# Designing a minibinder against a DUF7709 domain-containing protein

The chemical problem at this site on the DUF7709 domain-containing protein is that hydrophobic side chains, exposed backbone and charges of both signs lie close together. A binder that covers the greasy parts also takes water away from polar groups, which then need new partners. Every structure and outcome here is computed, and none comes from a binding measurement.

Target sequence: MNTQNNLAAINQKILADGESLPLVQLKDGSKVQTGTVATMLRNIDLYNSGERGDIEQQLEAAIPTVAKVGLFDLFPPEEWIAGSNQGRRLVGTLAAQYLAFK

Starting minibinder, 75 residues: DLLTEEITILGYRFVAREKSEGSKVFVAEEYDKNGKLLKRSEYTLKSLATPESLQKAVIIIADIGAYERYKALNQ

Predicted complex (target, then binder):
């Protein structure tokens, strides 16, 4: 199934009425759904507020996708781990584990 | 000329421009709907900037900025 449809549905939680997050064609011809990183940031905030279980699973499930769009090329996992933000530390740890087994 | 990529998300314009020719460092600027500069930052890529890597970078920065603006407006 197309995981971008699921991401678009989740992204609706951060949008005002009538807003949409565009699908962007990269220069190599591939397409990227904007909002993928924004959705992860929302889940980090929920994790920081104390939500557990589903939020942890969603954060882990997002790692391969956000890694493919270059998030950890721009912000290496060690930067996420070094800070005091609990959800960012979790994401950085999951990213480091994911990249180590690639 | 310096490599430059931009994207508009939710009415906010994000611009990423290499700092100097052949640099790994780029400058990112965020503008509101009226063209007012809201934020300027510098970021480092893993490799020398290309049109493709800079385009990916500006998309990521735009996601971050759009979410932070949404959060600030909705407290």
């Amino acid at each position: 199934m197309n995981t971008q449809n699921n991401l678009a549905a989740i992204n609706q939680k951060i949008l005002a009425d009538g807003e949409s997050l565009p699908l962007v064609q990269l220069k190599d011809g591939s397409k990227v759904q904007t909002g993928t990183v924004a959705t992860m940031l929302r889940n980090i905030d929920l994790y920081n507020s104390g939500e557990r279980g589903d939020i942890e699973q969603q954060l882990e499930a997002a790692i391969p996708t956000v890694a493919k769009v270059g998030l950890f090329d721009l912000f290496p996992p060690e930067e996420w781990i070094a800070g005091s933000n609990q959800g960012r530390r979790l994401v950085g740890t999951l990213a480091a584990q994911y990249l180590a087994f690639k | 000329d310096l490599l430059t990529e931009e994207i508009t998300i939710l009415g906010y314009r994000f611009v990423a421009r290499e700092k100097s020719e052949g640099s790994k460092v780029f400058v990112a600027e965020e503008y509101d709907k009226n063209g007012k500069l809201l934020k300027r930052s510098e970021y480092t890529l893993k490799s020398l900037a290309t049109p493709e890597s800079l385009q990916k970078a500006v998309i990521i920065i735009a996601d971050i900025g759009a979410y932070e603006r949404y959060k600030a407006l909705n407290q």

The binder lays a helix across the site, with strands and loops alongside. All replacements are in the binder, and each mutant is made from and compared with the parent, meaning the best design so far.

## The binder helix and its flanks

The binder is first modified through E5L and D63Q, and its predicted affinity falls. D63, on the binder helix, hydrogen-bonds to the backbone of target G35, T36, V37 and A38, where a target helix begins. Glutamine keeps only the bonds to T36 and V37. On the first strand, leucine gives up E5's salt bridge to target K27. The pose shifts, and either replacement could be responsible.

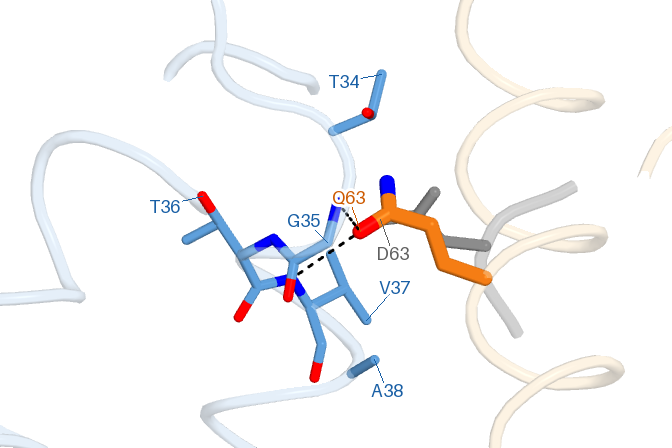
D63Q beside target T34 to A38, with the old side chain in gray, the new one in orange and target residues in blue. The close-ups each come from a single predicted structure, whose polar contacts are dashed; only those that persist from model to model count as bonds in the text.

Next come L10Y, Q55M and K71Y, and the verdict is a predicted loss. In the binder helix, methionine cannot reproduce Q55's hydrogen bonds to the backbone of target Q25 and K27, and K71's salt bridge to target D45 disappears. In the loop, Y10 still lies against target L15 and L21 but leaves E19. The missing polar contacts are a plausible cost.

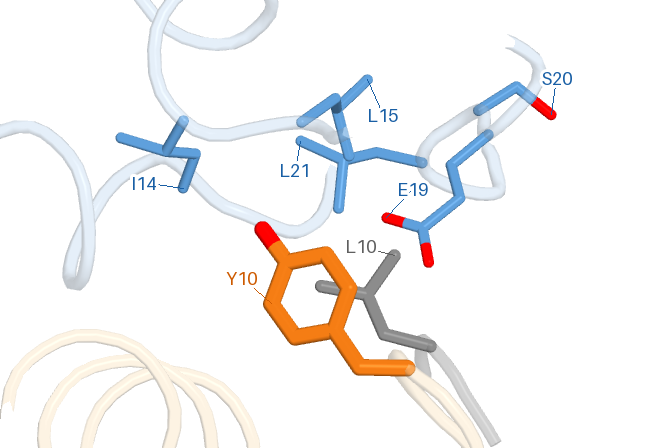
L10Y with target I14, L15, E19, S20 and L21.

In the modelled complex, E52R with A57F is an affinity-reducing change. Both helix replacements look attractive locally: arginine turns a like-charge approach to target D28 into a salt bridge, and phenylalanine reaches target L74. However, binder K46 loses its salt bridge to target D73 and binder L10 leaves target L21, which may outweigh those gains.

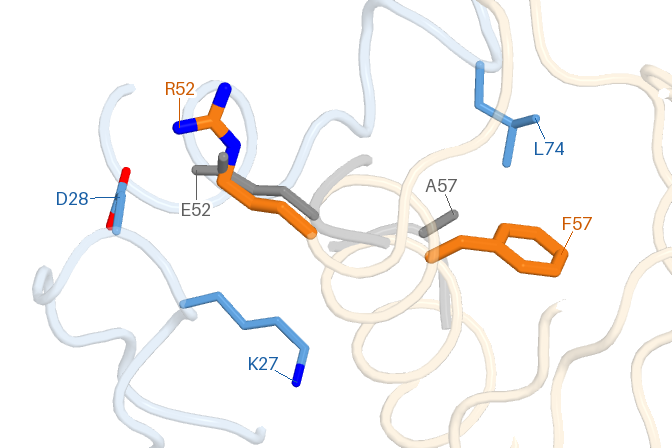
E52R and A57F with target K27, D28 and L74.

With S20N, E21P and A66L, the predicted grip on the target is tighter than before. Binder loop positions 20 and 21 make no lasting target contact before or after, and L66 on the helix only grazes target I14 and L21. Elsewhere, binder I9 gains target P22, and binder E52 no longer crowds the like-charged target D28. Proline may stiffen the loop, but the contacts single out no cause. This mutant becomes the parent.

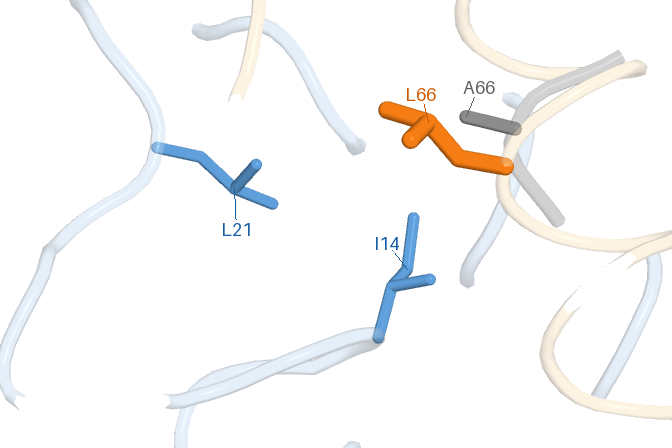
A66L near target I14 and L21.

## The two ends of the binder helix

Modified through P51W and E52Q, the binder drops in predicted affinity. Both positions, at the start of its helix, still rest against target K27, and Q52 adds a hydrogen bond to target D28. These contacts do not explain the decline.

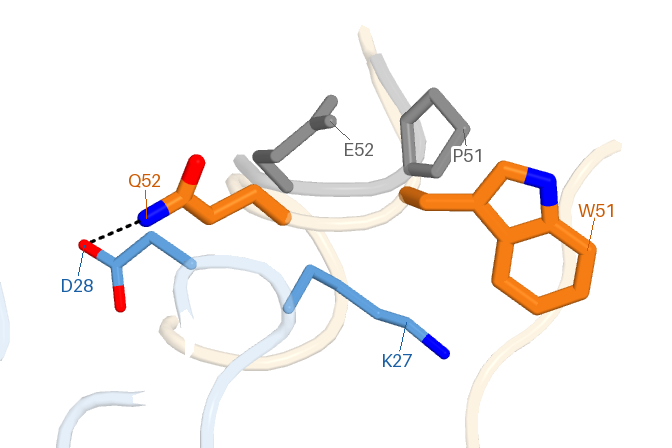
P51W and E52Q beside target K27 and D28.

For E30M with Y70E, the verdict is a predicted gain. Near the far end of the binder helix, glutamate turns tyrosine's hydrogen bond with target R42 into a salt bridge while staying against target I14. Binder R69 also pairs with target E19, although packing on target V24 and L26 thins. The new charge pairs are the likeliest explanation, but an indirect effect of strand residue M30, which has no stable target contact, cannot be excluded. Both replacements carry forward.

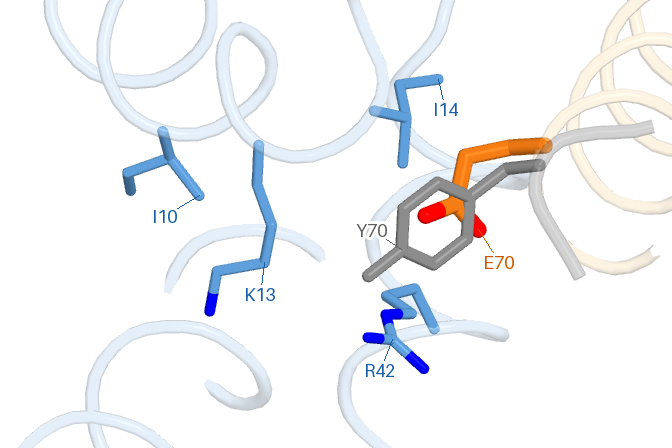
Y70E with target I10, K13, I14 and R42.

The I9V, E70F mutant is computed to be an affinity-reducing change. Phenylalanine leaves target I14 for I10 and cannot form the salt bridge to R42. The bridges from binder R69 to target E19 and binder K46 to target D73 go too. On the first strand, the shorter V9 keeps target P22 but loses T34. Added hydrophobic packing elsewhere apparently fails to compensate.

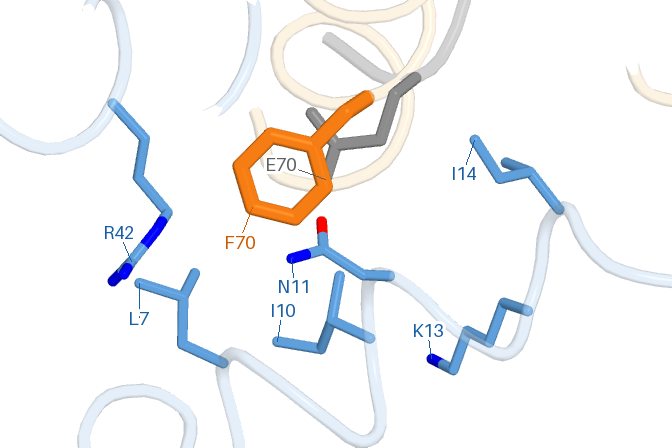
E70F among target L7, I10, N11, K13, I14 and R42.

## The central contacts and the neighbouring loops

With P51W and D63Y, the predicted grip is far looser than before. The parent has P51 against target K27 and D63 bonded to the target backbone, but the mutant cannot be placed reliably, so its contacts are unknown. P51W also appears in an earlier, milder loss, which casts suspicion on the bulky, uncharged tyrosine.

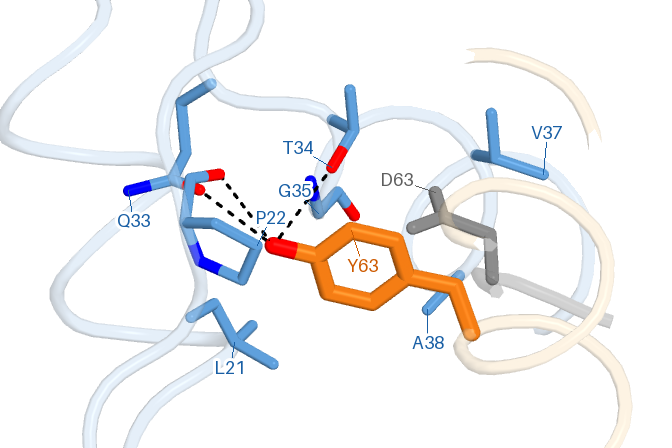
D63Y with target L21, P22, Q33, T34, G35, V37 and A38.

When the binder takes on I9M and E52L, its expected affinity falls. M9 keeps target T34 and trades P22 for L21. L52 settles against target G70 and L74, whereas glutamate only brushed K27. Meanwhile, binder P51 leaves target K27, and binder K46 switches from target D73 to E79. With so much rearranged, no single contact accounts for the result.

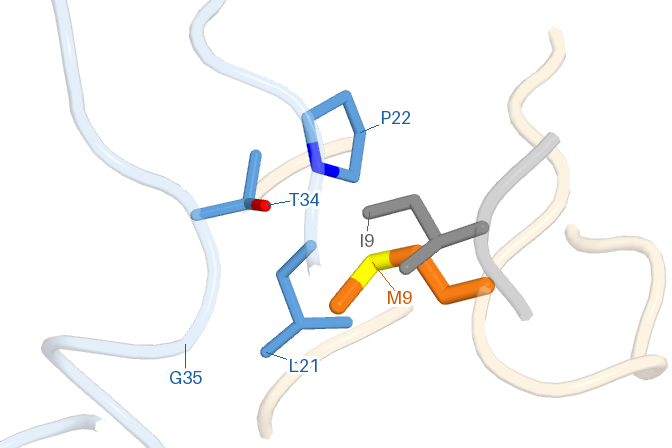
I9M with target L21, P22, T34 and G35.

On L45F with D63E, the computed verdict is a loss. Binder loop residue F45 meets target L74 more fully than leucine does. E63 keeps the charge and the backbone bonds to target G35, V37 and A38, but misses T36. Binder I9 and L10 also lose target T34 and E19, respectively. Glutamate's extra methylene may be enough to disturb the fit.

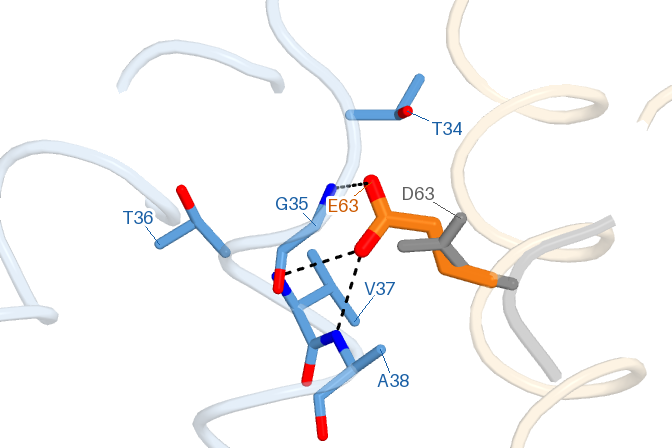
D63E against target T34 to A38.

In the modelled complex, E52D with Y67Q reduces affinity sharply. On the binder helix, Q67 still touches target A38, L41 and R42, but loses tyrosine's packing and hydrogen bond with D45. D52 brings a negative charge close to target D28, and binder K46 loses its bridge to target D73. Both the missing phenol ring and the repulsion could contribute.

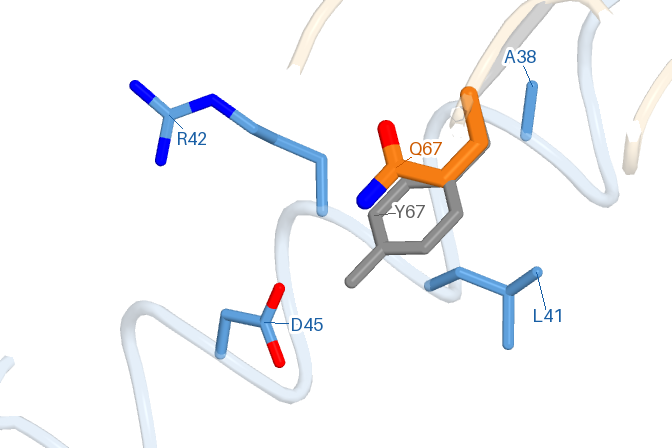
Y67Q with target A38, L41, R42 and D45.

The I9A, L10F mutant's predicted hold is looser than the parent's. Alanine no longer reaches target P22 or T34, and phenylalanine only skims target E19, where leucine lies against both E19 and L21. This corner seems to depend on side-chain shape as well as hydrophobicity.

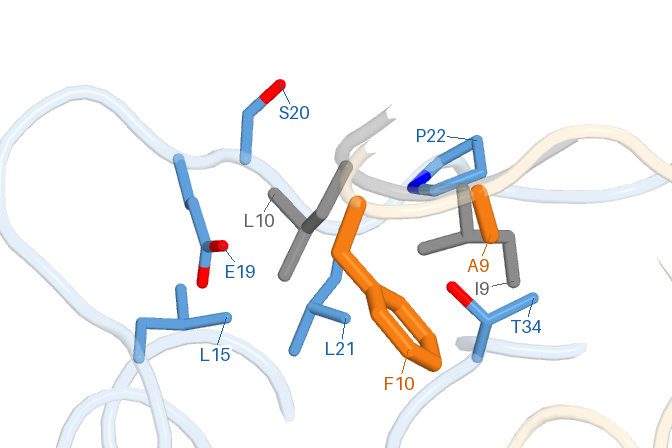
I9A and L10F with target L15, E19, S20, L21, P22 and T34.

Modified through Q55D and D63L, the binder falls steeply in predicted affinity. No trustworthy pose emerges, so any explanation rests on the parent, where both residues hydrogen-bond to target backbone. Leucine's side chain cannot form such bonds, and aspartate lacks the donor group of glutamine's amide.

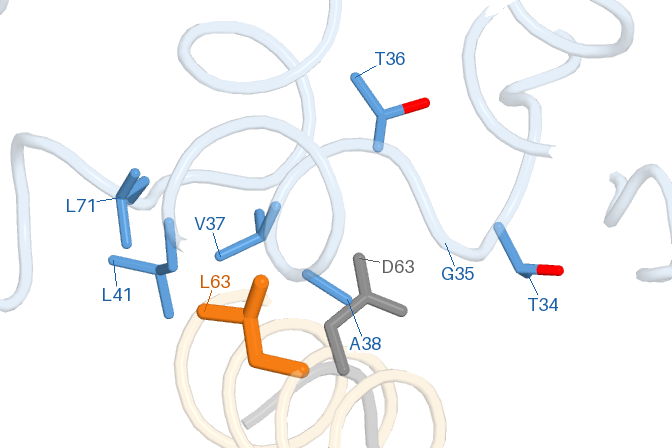
D63L laid onto the parent's pose, with target T34 to A38, L41 and L71.

## The rim and the backbone contacts it surrounds

For P51Q with E70D, the verdict is a predicted gain. Both positions keep their partners: Q51 lies against target K27, and D70 touches target I14 and pairs with R42. Elsewhere, binder R69 adds a hydrogen bond to the backbone of target I14 and binder I59 regains target V24, while binder K71 loses its bridge to target D45. The shorter acid may let the helix seat better, though its effect is not separated from that of Q51. This mutant is the new parent.

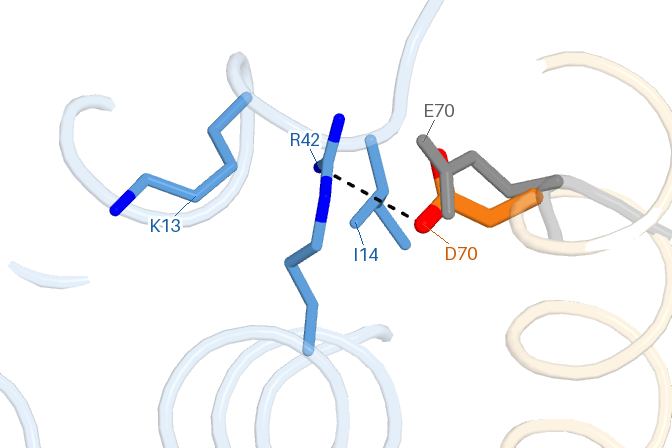
E70D with target K13, I14 and R42.

Y31F with L45F is modelled as an affinity-neutral change, and the parent stays. Binder strand position 31 has no persistent target contact either way. F45 again sits more fully on target L74, while binder K46 loses its packing against target D73. Since L45F seems tolerated here, D63E is the likelier cause of the loss when those two are paired.

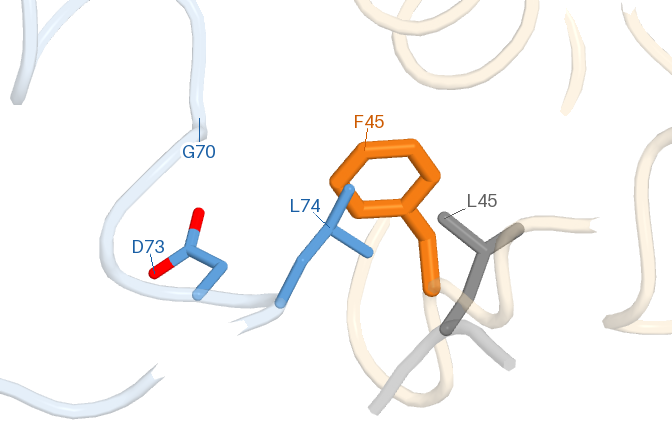
L45F beside target G70, D73 and L74.

With Q55W and D63N, the expected grip is far looser than before. Tryptophan gives up the backbone bonds to target Q25 and K27 and only brushes V24 and Q25. Asparagine, though nearly the size of aspartate, merely touches target V37 and retains none of the backbone bonds. The pose shifts, plausibly because both polar anchors are gone.

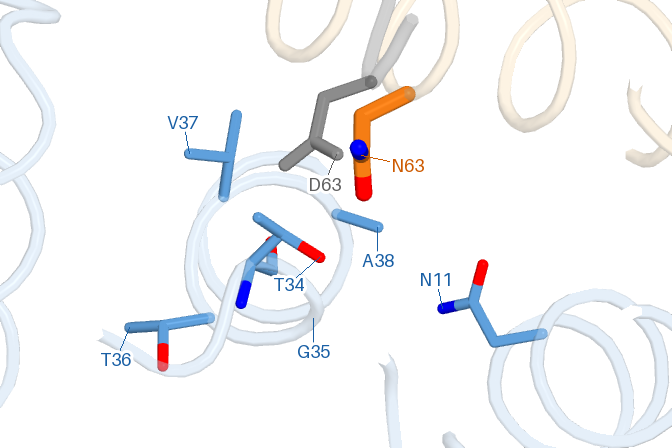
D63N with target N11 and T34 to A38.

When the binder carries L10R and D70Y, its predicted affinity falls a long way. R10 forms a salt bridge with target E19 and lies along I14, L15 and L21, but binder R69 loses its own bonds to E19 and I14. Y70 gives up target R42 and I14 for a glancing contact with K13. The new arginine may simply displace R69, leaving the loss of the acid uncompensated.

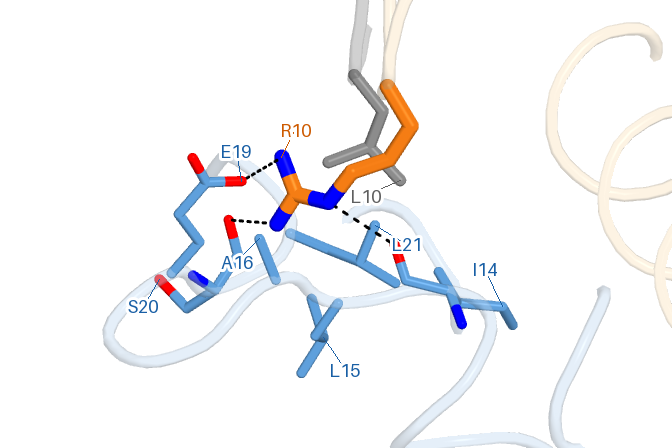
L10R with target I14, L15, A16, E19, S20 and L21.

For E5M, I59R and D63E, the verdict is a large predicted loss. M5 drops the salt bridge to target K27, and position 59 on the binder helix moves from target V24 to I14. E63 keeps backbone bonds only to target V37 and A38. The binder adopts a different pose altogether, perhaps because a long, charged arginine fits poorly where isoleucine meets valine, though all three replacements may contribute.

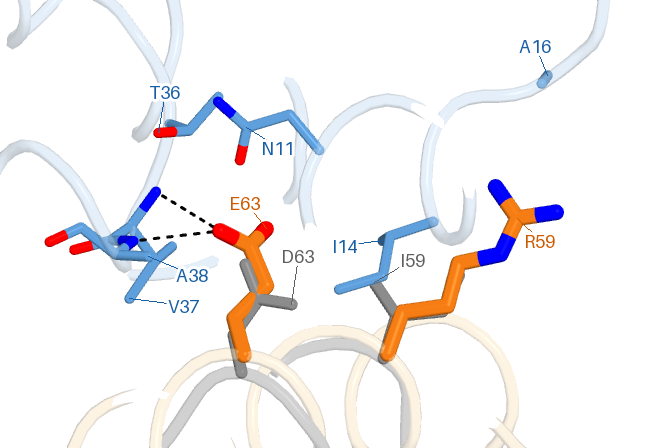
D63E and I59R with target N11, I14, A16, T36, V37 and A38, with the parent binder laid onto the new pose.

## The interface as a whole

The best design is the P51Q, E70D mutant, which differs from the start by S20N, E21P, E30M, P51Q, A66L and Y70D. It is predicted to bind far better than the starting design, and its interface is modelled with confidence.

Final sequence: DLLTEEITILGYRFVAREKNPGSKVFVAEMYDKNGKLLKRSEYTLKSLATQESLQKAVIIIADIGLYERDKALNQ

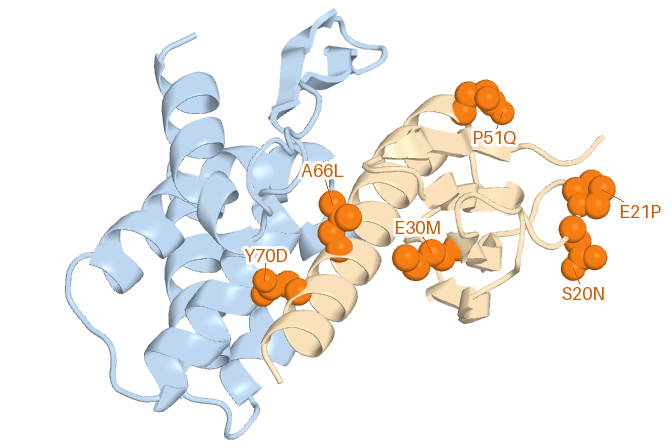
The final complex, with the target in pale blue, the binder in pale orange and side chains that differ from the start as orange spheres.

Because every mutant combines replacements, the preferences of individual positions are inferences. The predictions most consistently favor aspartate at binder position 63, facing target G35 to A38. The first turn of a helix exposes backbone NH groups and carries a partial positive charge, which suits a short carboxylate. Every mutant with a longer, neutral or hydrophobic residue there fares worse.

Along the same binder helix, they favor glutamine at 55 for the backbone of target Q25 and K27, tyrosine at 67 to span target A38 to D45, and an acid at 70 for target R42, with binder R69 free to pair with target E19. Aliphatic side chains suit binder positions 9, 10 and 59, against the target's L21, P22, V24 and T34. Binder F26, Y43 and I60 cover the hydrophobic patch from target V69 to F75, though no mutant tests them.

The predictions argue against aromatics at binder position 70, smaller residues at 9, and any trade of backbone hydrogen bonds for bulk. They also argue against judging a replacement by its own new contact: mutants that add salt bridges at binder positions 10 or 52 lose existing ones elsewhere and are predicted to bind less well.